Student: The target is the Prealbumin-like fold domain-containing protein from Eubacteriales.

Target sequence: MKRIQKILITCLMIMICLSQPAYASKAKKGSLTTTYPCAGIEVQLYHVANEGKNSKFILEDRFSQYPIGLTNKTKDEWAGQAKALETYIHRDNVEADYTKQTDSSGKVSFEQLPRGLYLVTAKVHEEDGYIYTSMPYFITIPGKTVNGKRQYNVTTKA

Starting minibinder: MKKYKPNYIQDGLKYIYLKEIKDAKPITIEEYGIYAVEIYYKKKYRLIFFDNKEEQELFLKLYKLS

Predicted structure:
């Protein structure tokens, strides 16, 4: 009786801990609007991590094999990790969660984004003899805090 | 931009010594302008990025000769 009860309590504790992220509501969603130099640039968006306790990021399983780190990074180190992750993603042909092209003003918007850490990538673009490249970058949904509230409608320039 | 000297390559503020590299594999993805080499260096995998294929290939040649 006590041994079976200890096993059931341990299993319940494990099930509660494991199920909390899965039961967490994603009711509030955000958006990303980003700007590139011209129209017709193909932009990819990857949901790469969930934000855990103390702003720690927990990589999704499909990315967990890659030798990248997402903690205690400077701005330059974050840029380096974004470039590394982009390289592995494209080497392995990992499917993007969202793909869109920039409009006539060079803008693209992604709506109804679940919370988390995202990687933004773009293909090399050729137009009228010019070659356009951009560095990949990370953003979070929700983004930075303004007036005590994190911003769910994020705007960036690539 | 990478600068090559005998026995090492400078990667930002750090030096990577060619003879301490245990493995090197190219990663080339033209659609994204990626010219990289994945190295196993001091018990860790890391990527070195080059501006073009020519510099990527030069690094691999120097590694094989080290």
């Amino acid at each position: 009786m006590k041994r079976i009860q200890k096993i059931l309590i341990t299993c319940l504790m494990i099930m509660i801990c494991l199920s909390q992220p899965a039961y967490a509501s994603k009711a509030k969603k955000g958006s990303l609007t980003t700007t590139y130099p011209c129209a017709g640039i193909e932009v990819q968006l990857y949901h790469v991590a969930n934000e855990g306790k103390n702003s720690k990021f927990i990589l999704e399983d499909r990315f967990s094999q890659y030798p990248i780190g997402l903690t205690n990074k400077t701005k330059d180190e974050w840029a380096g990790q974004a470039k590394a992750l982009e390289t592995y993603i494209h080497r392995d042909n990992v499917e993007a969660d969202y793909t869109k092209q920039t409009d006539s003003s060079g803008k693209v918007s992604f709506e109804q984004l679940p919370r988390g850490l995202y990687l933004v990538t773009a293909k090399v673009h050729e137009e009228d003899g010019y070659i356009y490249t951009s560095m990949p970058y990370f953003i979070t949904i929700p983004g930075k805090t303004v007036n005590g509230k994190r911003q769910y409608n994020v705007t960036t320039k690539a | 931009m990478k600068k090559y000297k005998p026995n090492y390559i400078q990667d930002g503020l750090k030096y990577i010594y060619l003879k301490e590299i245990k493995d090197a594999k190219p990663i080339t993805i033209e659609e994204y302008g990626i010219y990289a080499v994945e190295i196993y260096y001091k018990k860790k995998y890391r990527l070195i990025f080059f501006d073009n294929k020519e510099e990527q290939e030069l690094f691999l040649k120097l590694y094989k000769l080290s």

Tutor: All structures and outcomes here reflect how a computer model sees the interface, and none is a laboratory measurement.

Student: What does N7D do to the binder?

Tutor: It ranks about the same. Asn7 sits in a loop with no consistent contact to the target, and aspartate finds none either, so the added charge has no evident partner. The starting design remains the template, the design on which further changes are made.

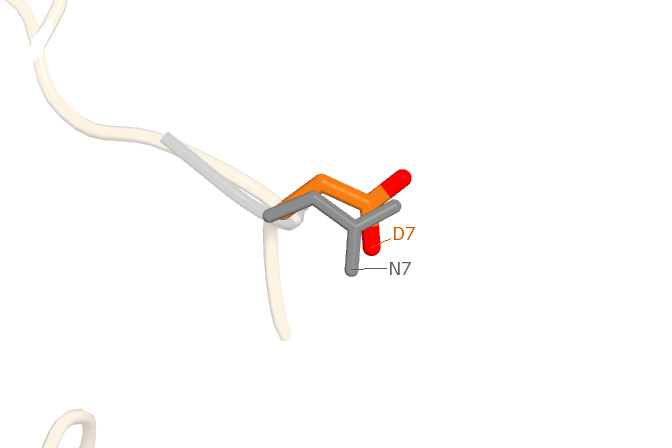
N7D, with no target residue near enough to draw; close-ups show the old side chain in gray, the new one in orange and target residues in blue. The close-ups each come from a single predicted structure, whose polar contacts are dashed; only those that persist from model to model count as bonds in the text.

Student: How about I29N, G33A and L47I together?

Tutor: Computed binding drops sharply, and the binder can no longer be placed reliably. In the template, Ile29 on its first strand lies against the target's His90 and Arg91, Gly33 on its second grazes target Val124, and Leu47 on its third rests on target Ala84, Thr87 and Tyr88. Making position 29 polar or moving the branch at 47 could spoil that fit, but the changes can't be judged separately.

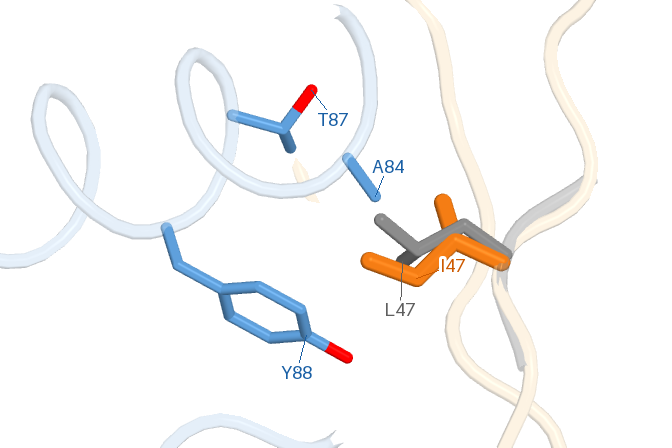
L47I, laid onto the template's pose, with target Ala84, Thr87 and Tyr88.

Student: What about Y32E, G33L and L65A?

Tutor: This design ranks higher and becomes the template. The binder's loop residue Tyr32 touched the target's Gln44, His90, Ala122 and Lys123, with a hydrogen bond to Gln44. Glu32 keeps His90 and Lys123 and hydrogen-bonds to the backbone of target Val124, while Leu33 gives Val124 a nonpolar partner. Position 65, in the binder's helix, has no lasting contact either way.

Elsewhere, binder Ile27 gains target Tyr88, and binder Ile34 loses target Glu86. Binder Glu31 also gives up its salt bridge to Lys123 and its backbone hydrogen bond to Val124. No single change can take the credit from this comparison.

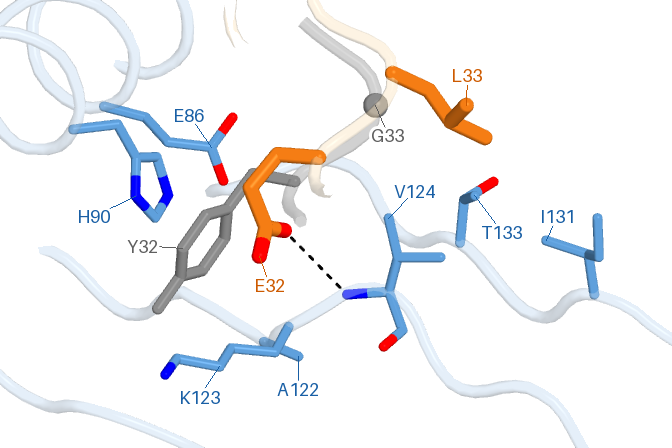
Y32E and G33L with target Glu86, His90, Ala122, Lys123, Val124, Ile131 and Thr133.

Student: And F49H?

Tutor: Computed binding holds level, so the template stays. Phe49, on the binder's third strand, leans against the target's Lys83 and Thr87. Histidine keeps the Lys83 contact and hydrogen-bonds to Thr87, so a smaller, more polar ring seems a fair exchange.

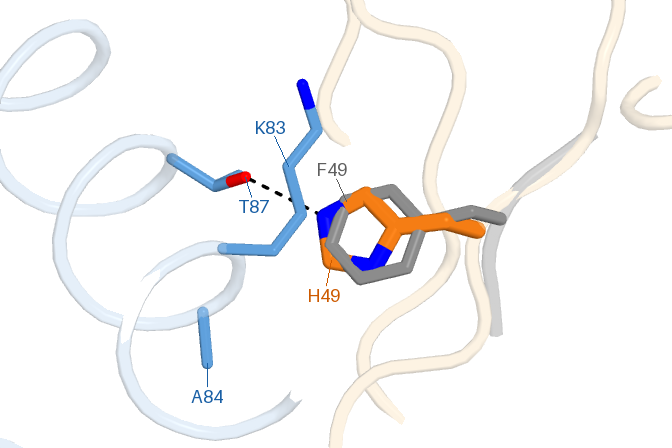
F49H with target Lys83, Ala84 and Thr87.

Student: What happens with I34V, L47H and F49T?

Tutor: The design ranks far lower, with no dependable placement on the target. The binder's Ile34, Leu47 and Phe49 all touched Thr87, in a target helix. These changes shorten one side chain and make the others polar, plausibly stripping nonpolar cover from that helix, though their shares of the loss are unknown.

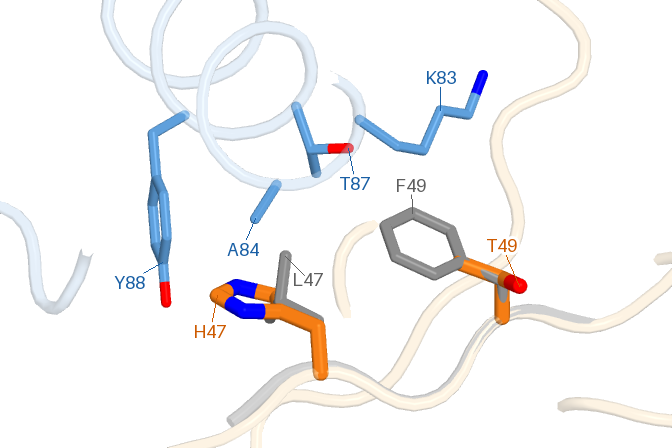
L47H and F49T, laid onto the template's pose, with target Lys83, Ala84, Thr87 and Tyr88.

Student: What does L47Q do alone?

Tutor: Computed binding goes down steeply, and the binder's position becomes uncertain. Leucine fitted against the target's Ala84, Thr87 and Tyr88. Glutamine is similar in size, but its amide needs hydrogen-bond partners that this patch probably can't supply. Here the loss belongs to position 47 alone.

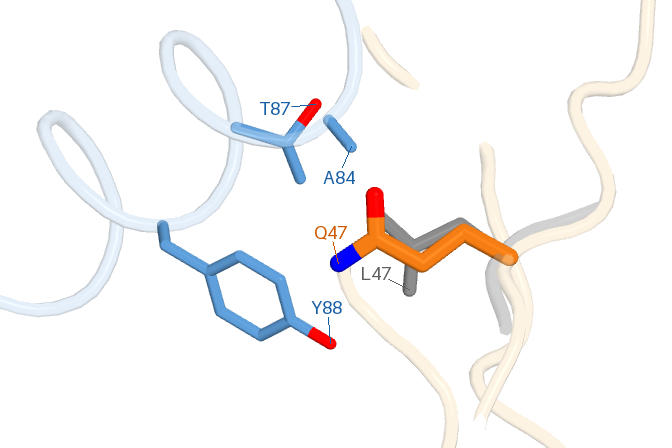
L47Q, laid onto the template's pose, with target Ala84, Thr87 and Tyr88.

Student: How do E32G, Y45M and F49Y fare?

Tutor: Together they rank lower. Binder Gly32 merely brushes target Val124, losing glutamate's hydrogen bond and its contacts with target His90 and Lys123. Met45, on the binder's third strand, still meets target Pro67, and binder Tyr49 adds hydrogen bonds to the target's Thr87 and Lys83 backbone.

Binder Glu38 gains a salt bridge to target Arg91, but binder Ile29 loses Arg91 and Ile27 loses target Tyr88. Removing the side chain at 32 is a plausible cause, though it isn't isolated. Extra hydrogen bonds don't ensure a higher rank.

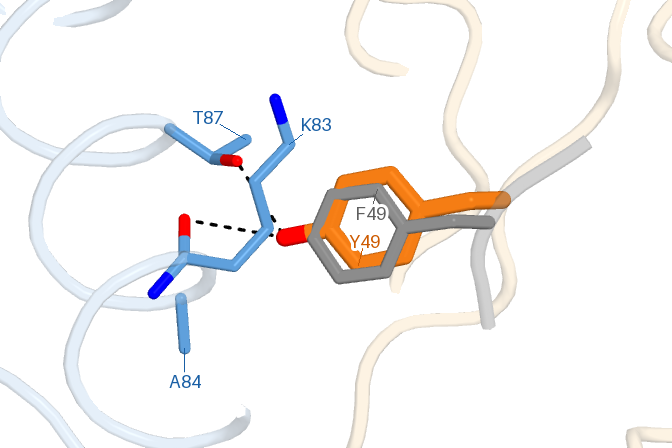
F49Y with target Lys83, Ala84 and Thr87.

Student: What is the effect of E38F?

Tutor: A large fall in computed binding, with no trustworthy pose. Glu38, on the binder's second strand, lay against the target's Tyr88 and hydrogen-bonded to it. In the starting design it also paired with target Arg91. Phenylalanine offers neither the hydrogen bond nor the charge, and its ring may crowd the site.

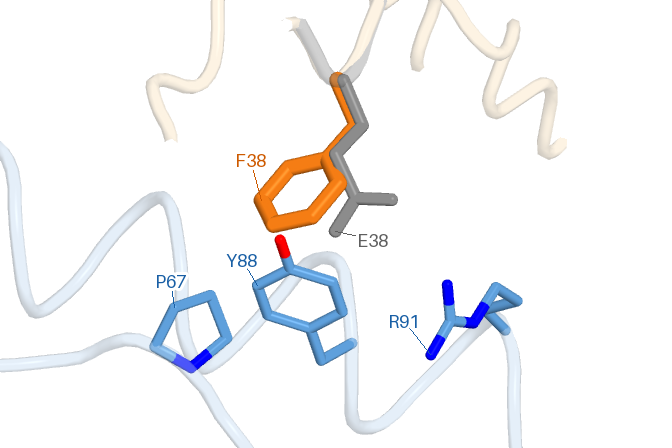
E38F, laid onto the template's pose, with target Pro67, Tyr88 and Arg91.

Student: And E32Y, which restores the starting residue?

Tutor: That ranks lower. Tyrosine still touches the target's His90 and Lys123, but the hydrogen bond to the Val124 backbone disappears, as does binder Ile27's contact with target Tyr88. With Leu33 beside it, glutamate is favored, probably for that bond and perhaps for its negative charge near Lys123.

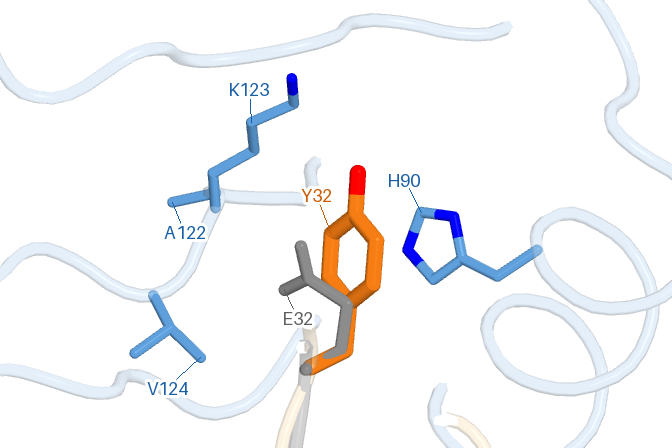
E32Y with target His90, Ala122, Lys123 and Val124.

Student: What about E31D?

Tutor: The rank is essentially unchanged. In this template, the binder's loop residue Glu31 only skims target Val124, and the shorter aspartate does likewise. Glu31 stays.

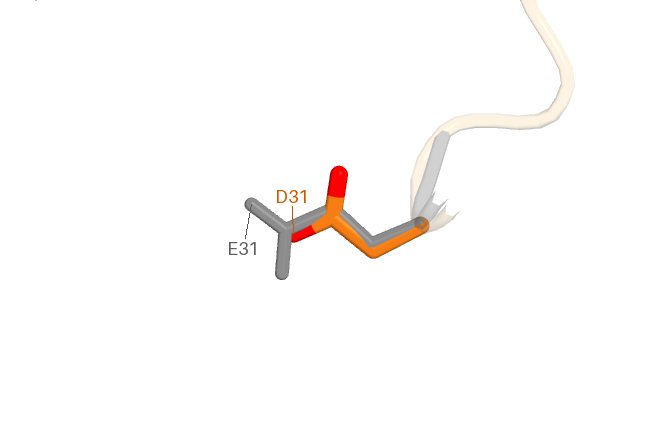
E31D, with no target residue near enough to draw.

Student: How does L33S come out?

Tutor: Computed binding goes down. Binder Leu33 rested against Val124 in a target loop, whereas serine keeps no stable contact. A small polar side chain presumably can't cover the valine, which suggests that leucine contributed to the earlier gain.

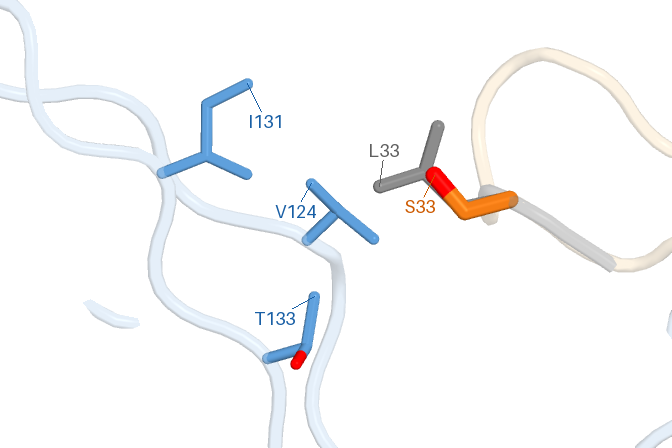
L33S with target Val124, Ile131 and Thr133.

Student: What does Y45F do?

Tutor: It ranks about level with the template. The binder's Tyr45 lies against the target's Pro67, and phenylalanine does too. Aromatic rings often pair well with proline, and the hydroxyl appears dispensable here.

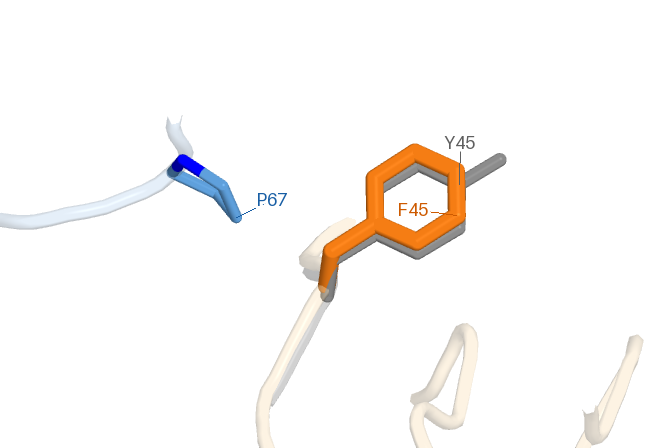
Y45F with target Pro67.

Student: And Y45K at the same position?

Tutor: That one ranks much lower. Lysine still reaches target Pro67, but binder Ile27 loses target Tyr88, and binder Glu32 loses target Lys123. A flexible, positive side chain may support the interface less well than a ring, although the contacts don't fully explain so large a drop.

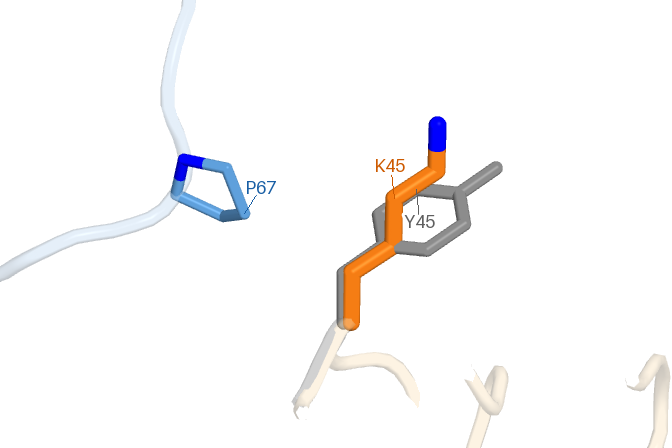
Y45K with target Pro67.

Student: What about L13A, E31D and K43G together?

Tutor: Computed binding stays about where it was. Binder loop positions 13 and 43 have no persistent target contact before or after, and Asp31 just grazes target Val124, as glutamate did. The template is unchanged.

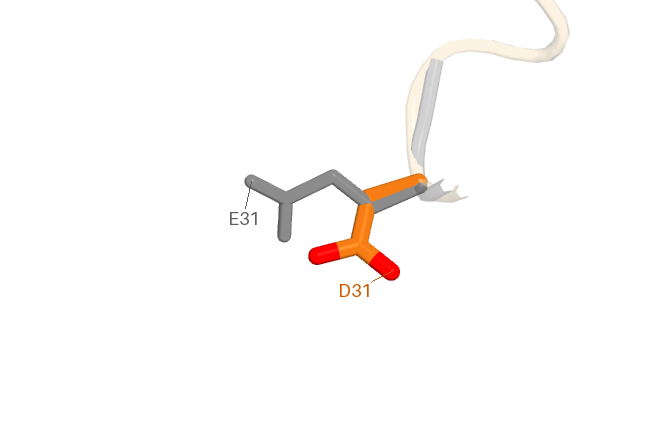
E31D in the combined design, with no target residue near enough to draw.

Student: How does E31S compare?

Tutor: Computed binding goes up, and this becomes the template. Serine has only the same faint contact with target Val124, so the differences lie elsewhere. Binder Tyr8 now meets the target's Lys83 and Met135, and binder Gln10 hydrogen-bonds to the backbone of target Pro67, while binder Phe49 loses target Thr87.

Since aspartate made no difference, shedding the negative charge may matter. The contacts don't show how that would bring a distant loop onto the target.

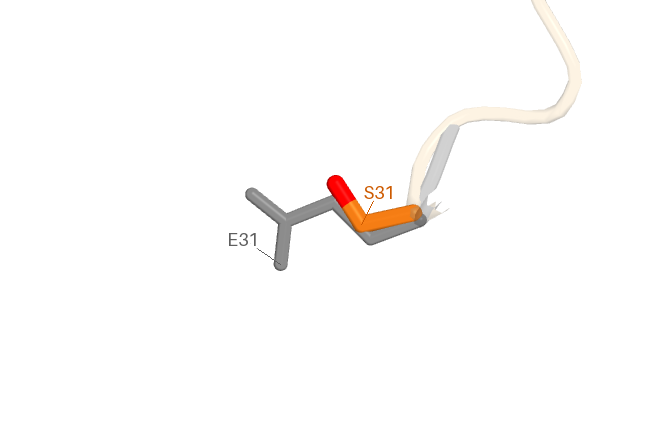
E31S, with no target residue near enough to draw.

Student: What happens with F49N?

Tutor: It ranks lower. In this template, binder Phe49 touches the target's Lys83 and Ala84. Asparagine keeps Lys83 and hydrogen-bonds to target Thr87, and binder Ile34 gains target His90, but the new contacts of binder Tyr8 and Gln10 vanish. Histidine made a similar bond at no cost in the previous template, so a ring may be what counts.

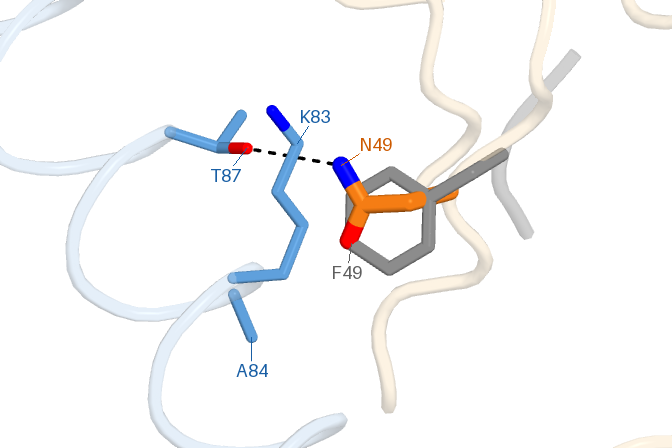
F49N with target Lys83, Ala84 and Thr87.

Student: And I27V?

Tutor: Computed binding falls. Ile27, on the binder's first strand, spans the target's Thr87, Tyr88 and Arg91. Valine is a carbon shorter and misses Tyr88. Binder Glu38 gains a salt bridge to Arg91 and binder Phe49 regains Thr87, but binder Tyr8 leaves the target and Gln10 loses its bond to target Pro67. Isoleucine's extra reach seems to help seat the binder.

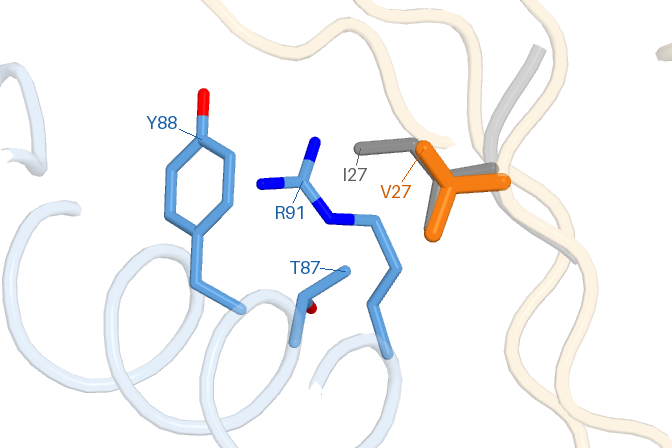
I27V with target Thr87, Tyr88 and Arg91.

Student: What does Y8R do?

Tutor: The design ranks lower. The binder's Tyr8 lay against the target's Lys83 and Met135, while arginine finds no lasting contact, perhaps because lysine's like charge repels it. Nearby, binder Gln10 loses its hydrogen bonds to the target's Pro67 backbone and Gln81, along with its contact with Ala84. Binder Phe49 regains target Thr87, but the ring at 8 appears to have held this loop in place.

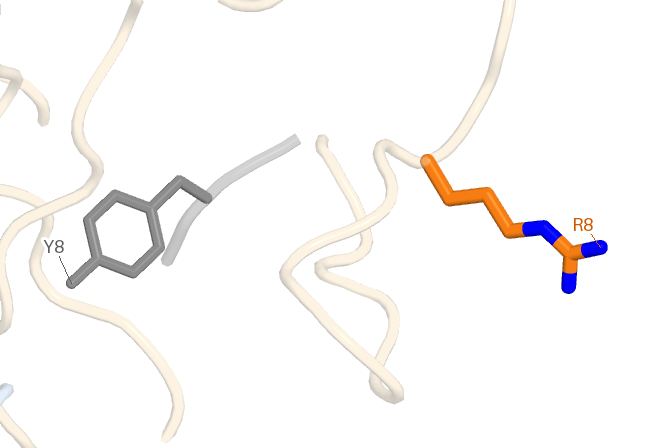
Y8R, with the old binder laid onto the new pose and no target residue near enough to draw.

Student: Which design is best overall?

Tutor: The template carrying E31S, Y32E, G33L and L65A. It ranks far higher than the start, and its interface is predicted with confidence.

Final sequence: MKKYKPNYIQDGLKYIYLKEIKDAKPITIESELIYAVEIYYKKKYRLIFFDNKEEQELFLKLYKAS

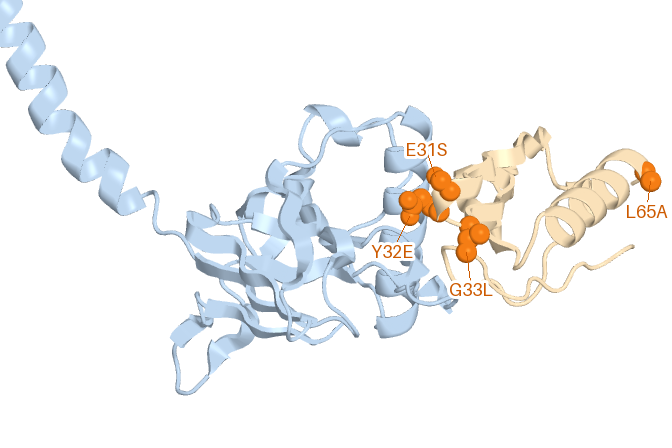
The final complex, with the target in pale blue, the binder in pale orange and side chains that differ from the start as orange spheres.

Student: So what does this target want from a binder?

Tutor: The predictions favor nonpolar cover for the target helix running through Lys83 to Arg91. Binder Leu47 lies over Ala84, Thr87 and Tyr88, and Ile27 reaches Thr87, Tyr88 and Arg91. Binder Ile29 and Ile34 extend that cover, though neither was changed alone. Position 49 seems to prefer a ring beside target Lys83, and position 38 favors glutamate, which hydrogen-bonds to target Tyr88.

Around that core, they favor binder Glu32 and Leu33 at target Val124, with serine rather than an acid at 31. They also favor an aromatic ring at binder position 45 against target Pro67, and Tyr8 against target Lys83 and Met135, with binder Gln10 hydrogen-bonding nearby.

The changes to avoid are a polar side chain at binder position 47 or 33, a shorter one at 27, a positive charge at 8 or 45, asparagine at 49, and an aromatic ring in place of Glu32 or Glu38.